# Substitutions in a minibinder against a pentacotripeptide-repeat region

The binder covered a mostly helical surface on the pentacotripeptide-repeat region of a PRORP domain-containing protein from Pentapetalae. There, glycines and alanines lay among larger hydrophobic, polar and charged side chains. The 64-residue minibinder met this surface with two helices.

Target sequence: MIEKKGVSGARYAFELLVNAYCCKNRAMDACNLLHDYVRQNHLCPWQTTYKVLISKLLVQGAFKDALNLLGLMQSHGIPPHIDPFFEFVSKSGTGDDAIAFMNAMTTKKFPSISVALRLFKALFKAQRHDEAQDFLSNIPIYIRNRDDVLNLFCSKKFSKDTTTTTVSV

Starting binder: MEELIRMLRALRAMIAFFEDWLAQVPDPNSPLARQIRRLLKKLKDIAQEYYEDIVREIREAENN

Co-folded model of the target and the binder:
Amino acid sequence: MIEKKGVSGARYAFELLVNAYCCKNRAMDACNLLHDYVRQNHLCPWQTTYKVLISKLLVQGAFKDALNLLGLMQSHGIPPHIDPFFEFVSKSGTGDDAIAFMNAMTTKKFPSISVALRLFKALFKAQRHDEAQDFLSNIPIYIRNRDDVLNLFCSKKFSKDTTTTTVSV
Amino acid sequence: MEELIRMLRALRAMIAFFEDWLAQVPDPNSPLARQIRRLLKKLKDIAQEYYEDIVREIREAENN
Repeated sequence: MIEKKGVSGARYAFELLVNAYCCKNRAMDACNLLHDYVRQNHLCPWQTTYKVLISKLLVQGAFKDALNLLGLMQSHGIPPHIDPFFEFVSKSGTGDDAIAFMNAMTTKKFPSISVALRLFKALFKAQRHDEAQDFLSNIPIYIRNRDDVLNLFCSKKFSKDTTTTTVSV
Repeated sequence: MEELIRMLRALRAMIAFFEDWLAQVPDPNSPLARQIRRLLKKLKDIAQEYYEDIVREIREAENN
């Protein structure tokens, strides 16, 4: 089978350009370059190139731009690396960032329940209960009424209201 | 300094790869040729910035 050597070279060149821009703290220029290249050529960079750029953008606090790249990955069928987004929301992001991330991870039909549960757990672990309650009121009713979601909120309330020390393993 | 030199060397290698490929494209006005030239411009622009950084660091080291 005759493969186009230029396709592999183009993807490598983009990884190199992204790394070069990121090393100079110009992740936004790399982001703009990637968007332009993907739009014009319908050729996606490697998943690892997206991962490097998203990580740099999140470190710089450019959450919206990282979400746009996540959306681009999803539209091209590239599995996203979502762990850094949970870490950002848990450590420095807001409840509004959590809502934006949840919406960005939504399939065209339904938001992902696993993403919602992870965001609730991250907020509770950070003791951000008011933001967790606000997030709960902003998600669709079919997620809100799930037993595992309700149990999570009841479990956190019981931990606050009682001295139950039983560890679930 | 060593990271700057490593990056510049990698960028120049990639420029050489695409320049060789462009020379093999039969139609210089084809969409492919235009795409290669656009990528080459980006590679050359950032490579020039790395070169200027290296020169600046050498000049600063000589003044200290």

All structures and binding effects described here were computed, not measured in a laboratory.

At the start, binder helix 1 lay along the target from G6 to A20, while helix 2 reached target residues including L17, Y21, K24, R26 and N41. Each round made one substitution in the current lead, the best design so far.

Round 1. Y50K, in helix 2, was predicted to be highly unfavorable for binding. The tyrosine had rested against target A20 and K24 and hydrogen-bonded to the A20 backbone. The variant could not be placed reliably on the target, perhaps because it removed a ring and put a positive charge beside K24. The starting design remained the current lead.

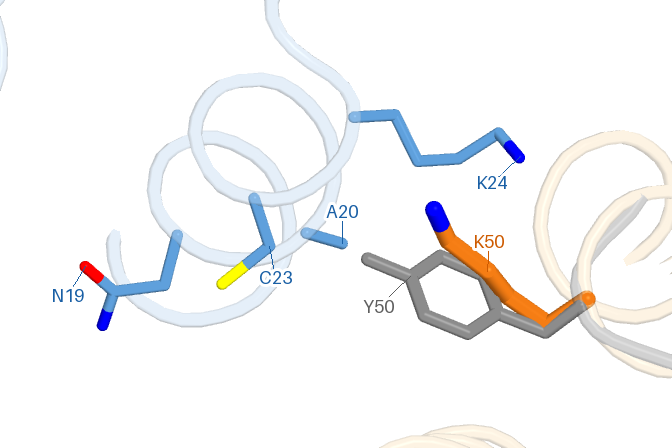
Y50K laid onto the earlier pose, with the old side chain gray, the new one orange, and target N19, A20, C23 and K24 blue. Only one of the repeated predictions is pictured each time, with dashes for its possible hydrogen bonds; only those that persist from model to model count as bonds in the text.

Round 2. With Y50F, predicted affinity went up, and the variant became the current lead. Phenylalanine gave up the hydrogen bond but kept target A20 and K24 and added C23, while binder Q35 lost its packing against target N41. The ring apparently mattered more than its hydroxyl.

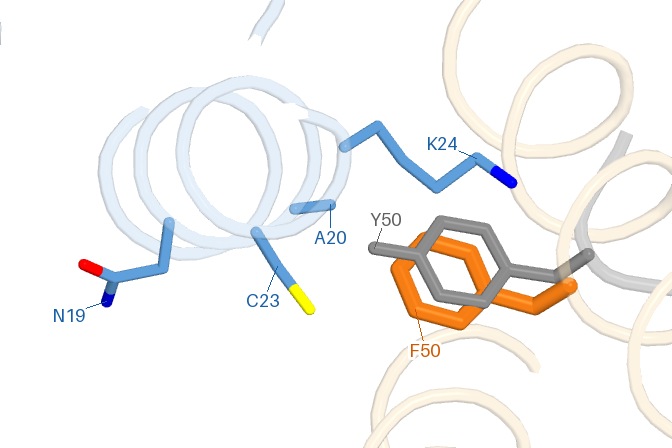
Y50F beside target N19, A20, C23 and K24.

Round 3. The computed effect of E49W, in helix 2, was severely detrimental, and it was discarded. Glutamate had formed a salt bridge with target R26, which a bulky, neutral tryptophan cannot do. No dependable bound arrangement emerged.

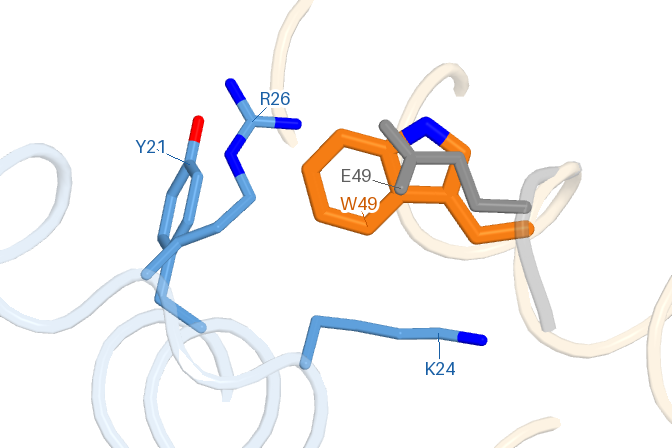
E49W near target Y21, K24 and R26.

Round 4. The F50I variant was predicted to bind more weakly than the current lead and was dropped. Of phenylalanine's target partners, isoleucine kept K24 but lost A20 and C23, and binder Q35 lost its hydrogen bond to target N41. A shorter, branched side chain probably could not span this patch.

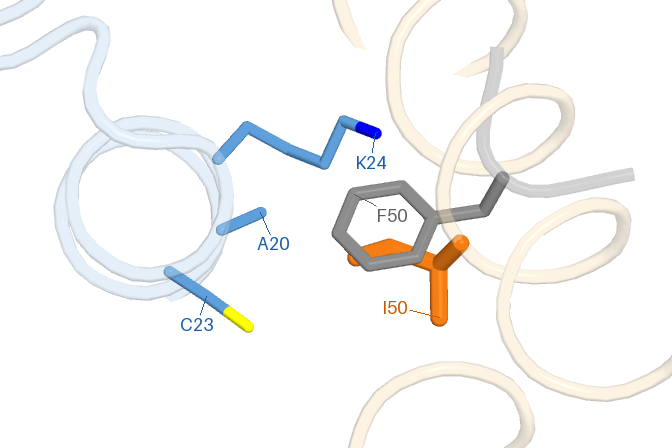
F50I with target A20, C23 and K24.

Round 5. E49Y greatly weakened modelled binding and was not kept. Again the charge that paired with target R26 was gone, and the binder's placement was uncertain. Both aromatic replacements suggested a need for the acid, although added bulk could also have been responsible.

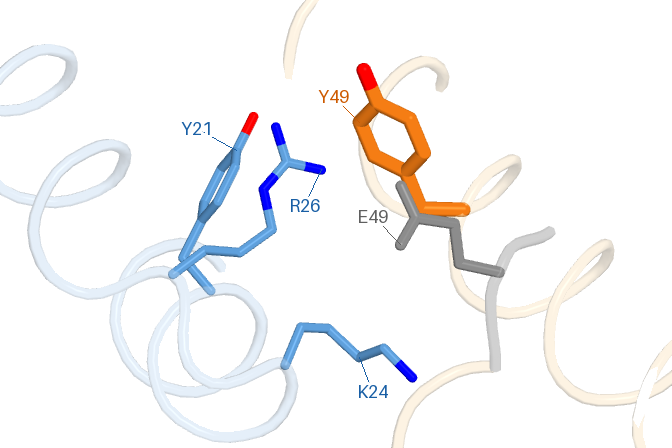
E49Y near target Y21, K24 and R26.

Round 6. W21F, in helix 1, was predicted to favor binding and joined Y50F in the current lead. Tryptophan had touched target G6, whereas phenylalanine reached both I2 and G6. Binder L32 gained contacts with target G6 and V7, and binder Q35 traded its hydrogen bond to target N41 for packing against Y37. The smaller ring may have let this end of the binder settle closer.

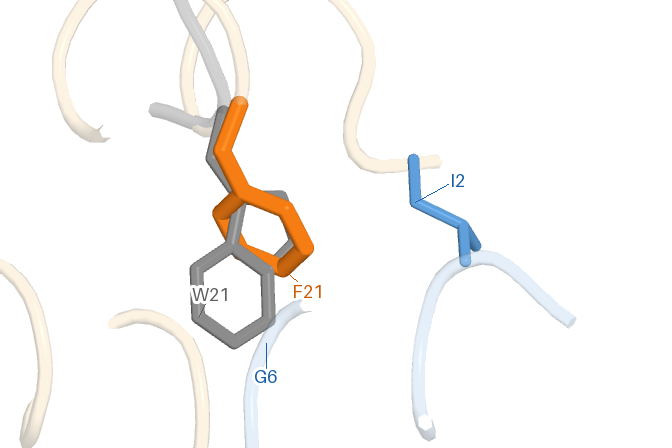
W21F beside target I2 and G6.

Round 7. Predicted affinity stayed about level with M7L, in helix 1, so methionine was retained. It had lain against target N19 and A20, while leucine met C23 instead. One modest contact patch seemed to replace another.

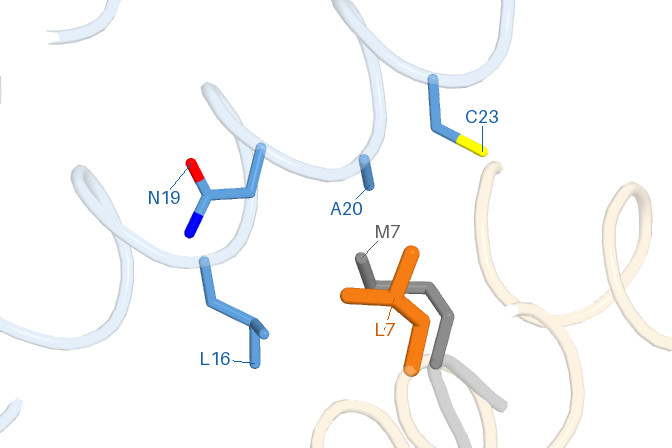
M7L with target L16, N19, A20 and C23.

Round 8. F50W had essentially no expected effect on affinity, and F50 stayed. Tryptophan held target A20 and C23 but lost K24. Together with the isoleucine result, this suggested that covering A20 and C23 was the ring's more useful job.

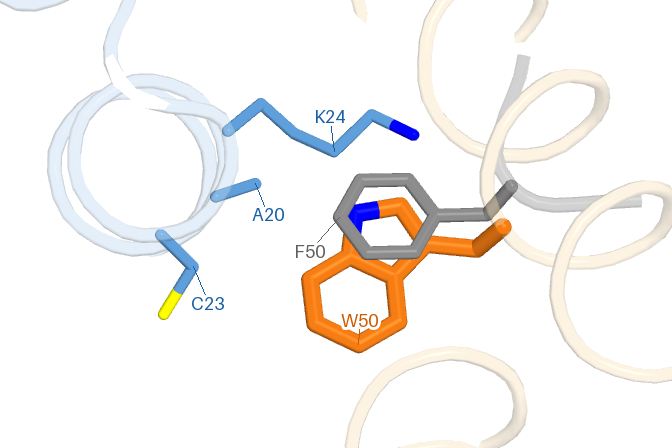
F50W beside target A20, C23 and K24.

Round 9. The Q35L variant, altered in helix 2, was predicted to bind more strongly than the current lead and replaced it. Glutamine had touched and hydrogen-bonded to target Y37, whereas leucine nestled among A10, Y37 and N41. Binder R38 gained a salt bridge with target D36 and a backbone hydrogen bond to Y37, and binder L39 reached target F14. Broader nonpolar packing and these neighboring gains plausibly outweighed glutamine's lost bond.

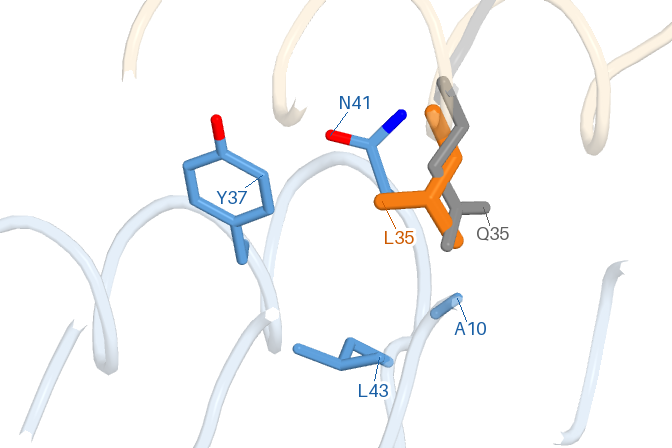
Q35L among target A10, Y37, N41 and L43.

Round 10. L39H, in helix 2, sharply weakened predicted binding and was rejected. Leucine had contacted target A10, F14 and Y37, and histidine exchanged F14 for A13. Binder R38 also lost its salt bridge with target D36, along with its backbone hydrogen bond and packing with Y37. A polar ring seemed to suit this hydrophobic site poorly and to unsettle its neighbor.

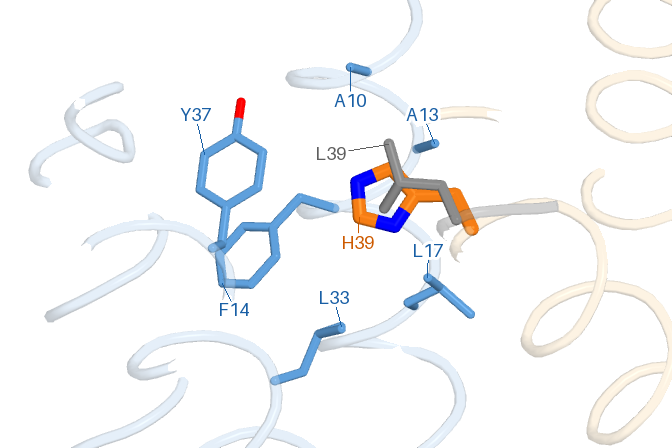
L39H with target A10, A13, F14, L17, L33 and Y37.

Round 11. F21Y was computed to be roughly neutral for binding, leaving F21 in place. Tyrosine preserved the contacts with target I2 and G6 and added a hydrogen bond to the I2 backbone. That bond may only have repaid the cost of taking the hydroxyl out of water.

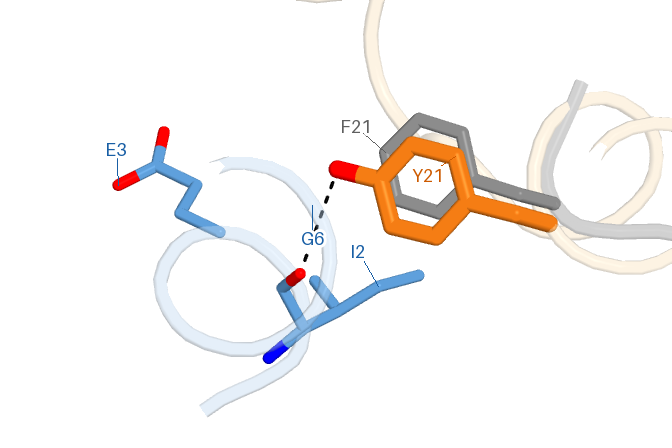
F21Y beside target I2, E3 and G6.

Round 12. With A10L, in binder helix 1, modelled affinity was essentially flat, and alanine was kept. Both side chains touched only target L16, so the extra carbons found no new partner.

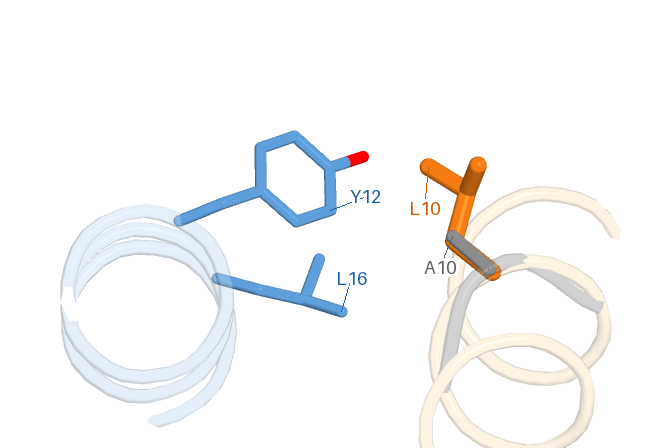
Binder A10L near target Y12 and L16.

Round 13. No appreciable effect on affinity was predicted for R38K, in helix 2, and it was not adopted. Lysine reproduced arginine's salt bridge with target D36, its packing and backbone hydrogen bond with Y37, and its hydrogen bond to N41. Either long, positive side chain appeared to serve.

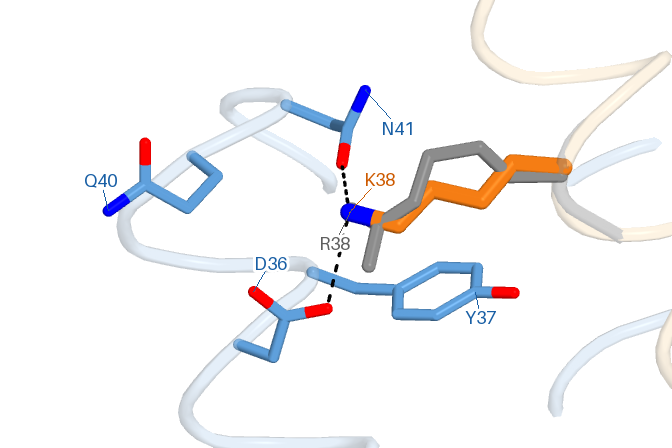
R38K with target D36, Y37, Q40 and N41.

Round 14. The K42R variant, also in helix 2, had predicted binding on par with the current lead, which stayed unchanged. Both residues lay against target L17 and L33, presumably through the hydrocarbon stretch that precedes their charged tips.

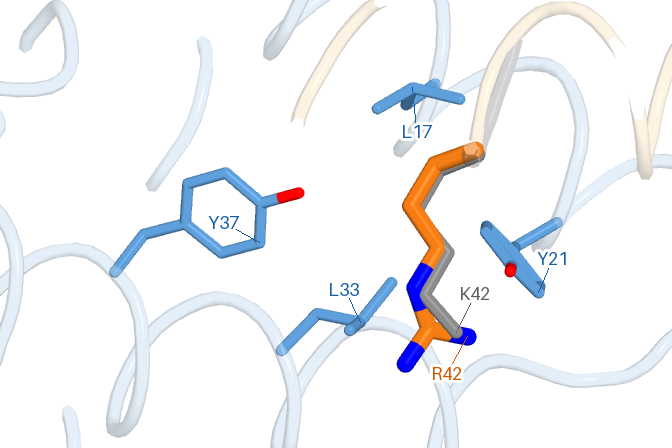
K42R among target L17, Y21, L33 and Y37.

Round 15. I46D, in helix 2, weakened computed binding drastically and was set aside. Isoleucine had sat against target A20 and Y21, but the aspartate variant yielded no trustworthy placement. Burying a negative charge against that largely nonpolar surface was probably costly.

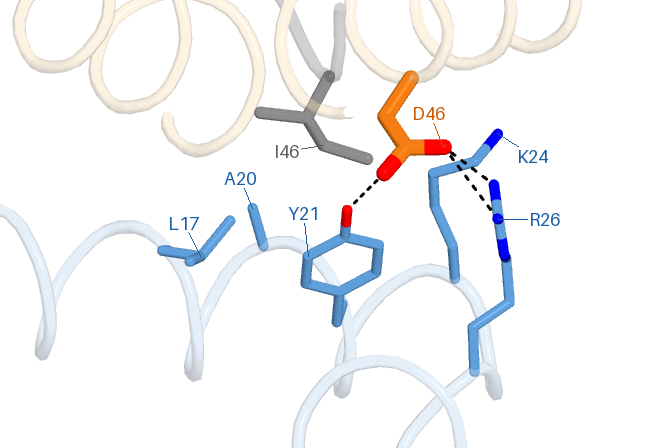
I46D near target L17, A20, Y21, K24 and R26.

Round 16. I36R, in helix 2, was predicted to be strongly unfavorable for binding and was not carried forward. Isoleucine had touched target G6. With arginine the binder shifted, and the new residue hydrogen-bonded with target N41 and H42 and leaned on L43. Among other changes, binder M14 left target G9 and Y12 and gained L17, and binder L32 lost target E3. The long, charged side chain apparently did not fit beside G6.

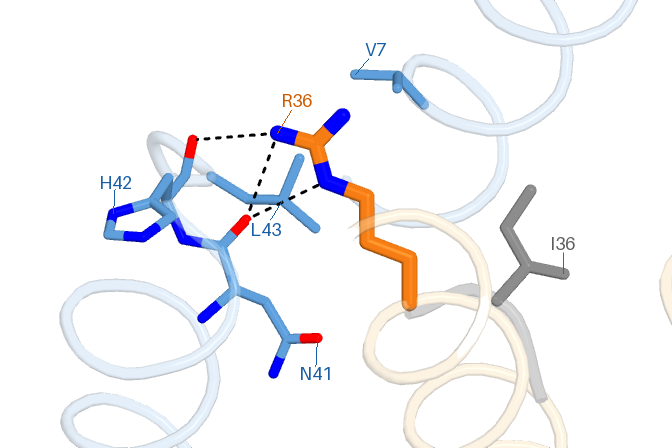
I36R with target V7, N41, H42 and L43, showing the old binder laid onto the new pose.

Round 17. Predicted affinity went down with L39P, and leucine stayed. Proline kept target Y37 but lost A10 and F14. Binder R38 lost its hydrogen bonds to target Y37 and N41, and contact with target V7 passed from binder L32 to L35. As with histidine, losing F14 and disturbing R38 offered a likely explanation, and proline may also have strained the helix.

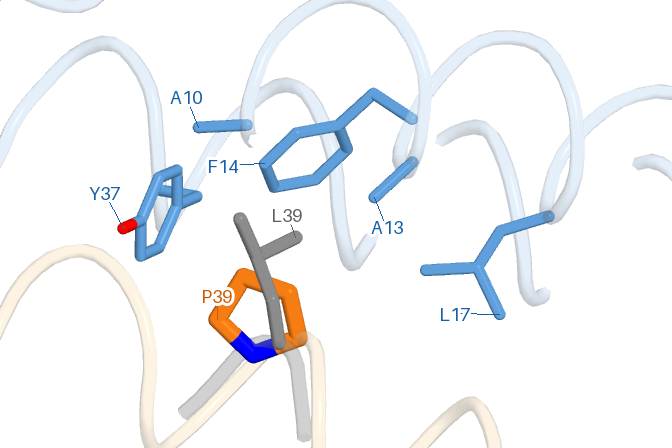
L39P with target A10, A13, F14, L17 and Y37.

The best design overall carried W21F/Q35L/Y50F. It was predicted to bind far better than the starting design, and its interface was modelled with confidence.

Final binder: MEELIRMLRALRAMIAFFEDFLAQVPDPNSPLARLIRRLLKKLKDIAQEFYEDIVREIREAENN

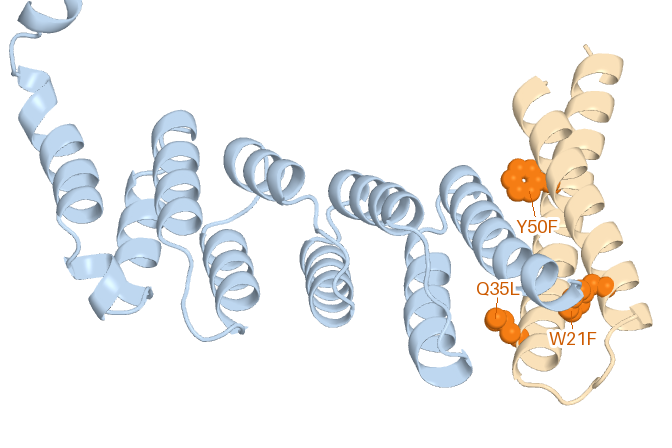
The final complex, with the target pale blue, the binder pale orange, and the W21F/Q35L/Y50F side chains as orange spheres.

For this target, the predictions favored well-fitted nonpolar side chains over extra hydrogen bonds. On the binder, that meant phenylalanine or tyrosine at 21 against target I2 and G6, leucines at 35 and 39 around target A10 and Y37, and phenylalanine or tryptophan at 50 over target A20 and C23. They also favored keeping binder I36 and I46, glutamate at 49 opposite target R26, and arginine or lysine at 38 opposite target D36. Binder positions 7, 10 and 42 tolerated the substitutions tried, without gain, while other contact residues such as M14, F18 and D53 went untested. The changes to avoid were the charges tried at 36, 46 and 50, aromatic rings at 49, isoleucine at 50, and histidine or proline at 39.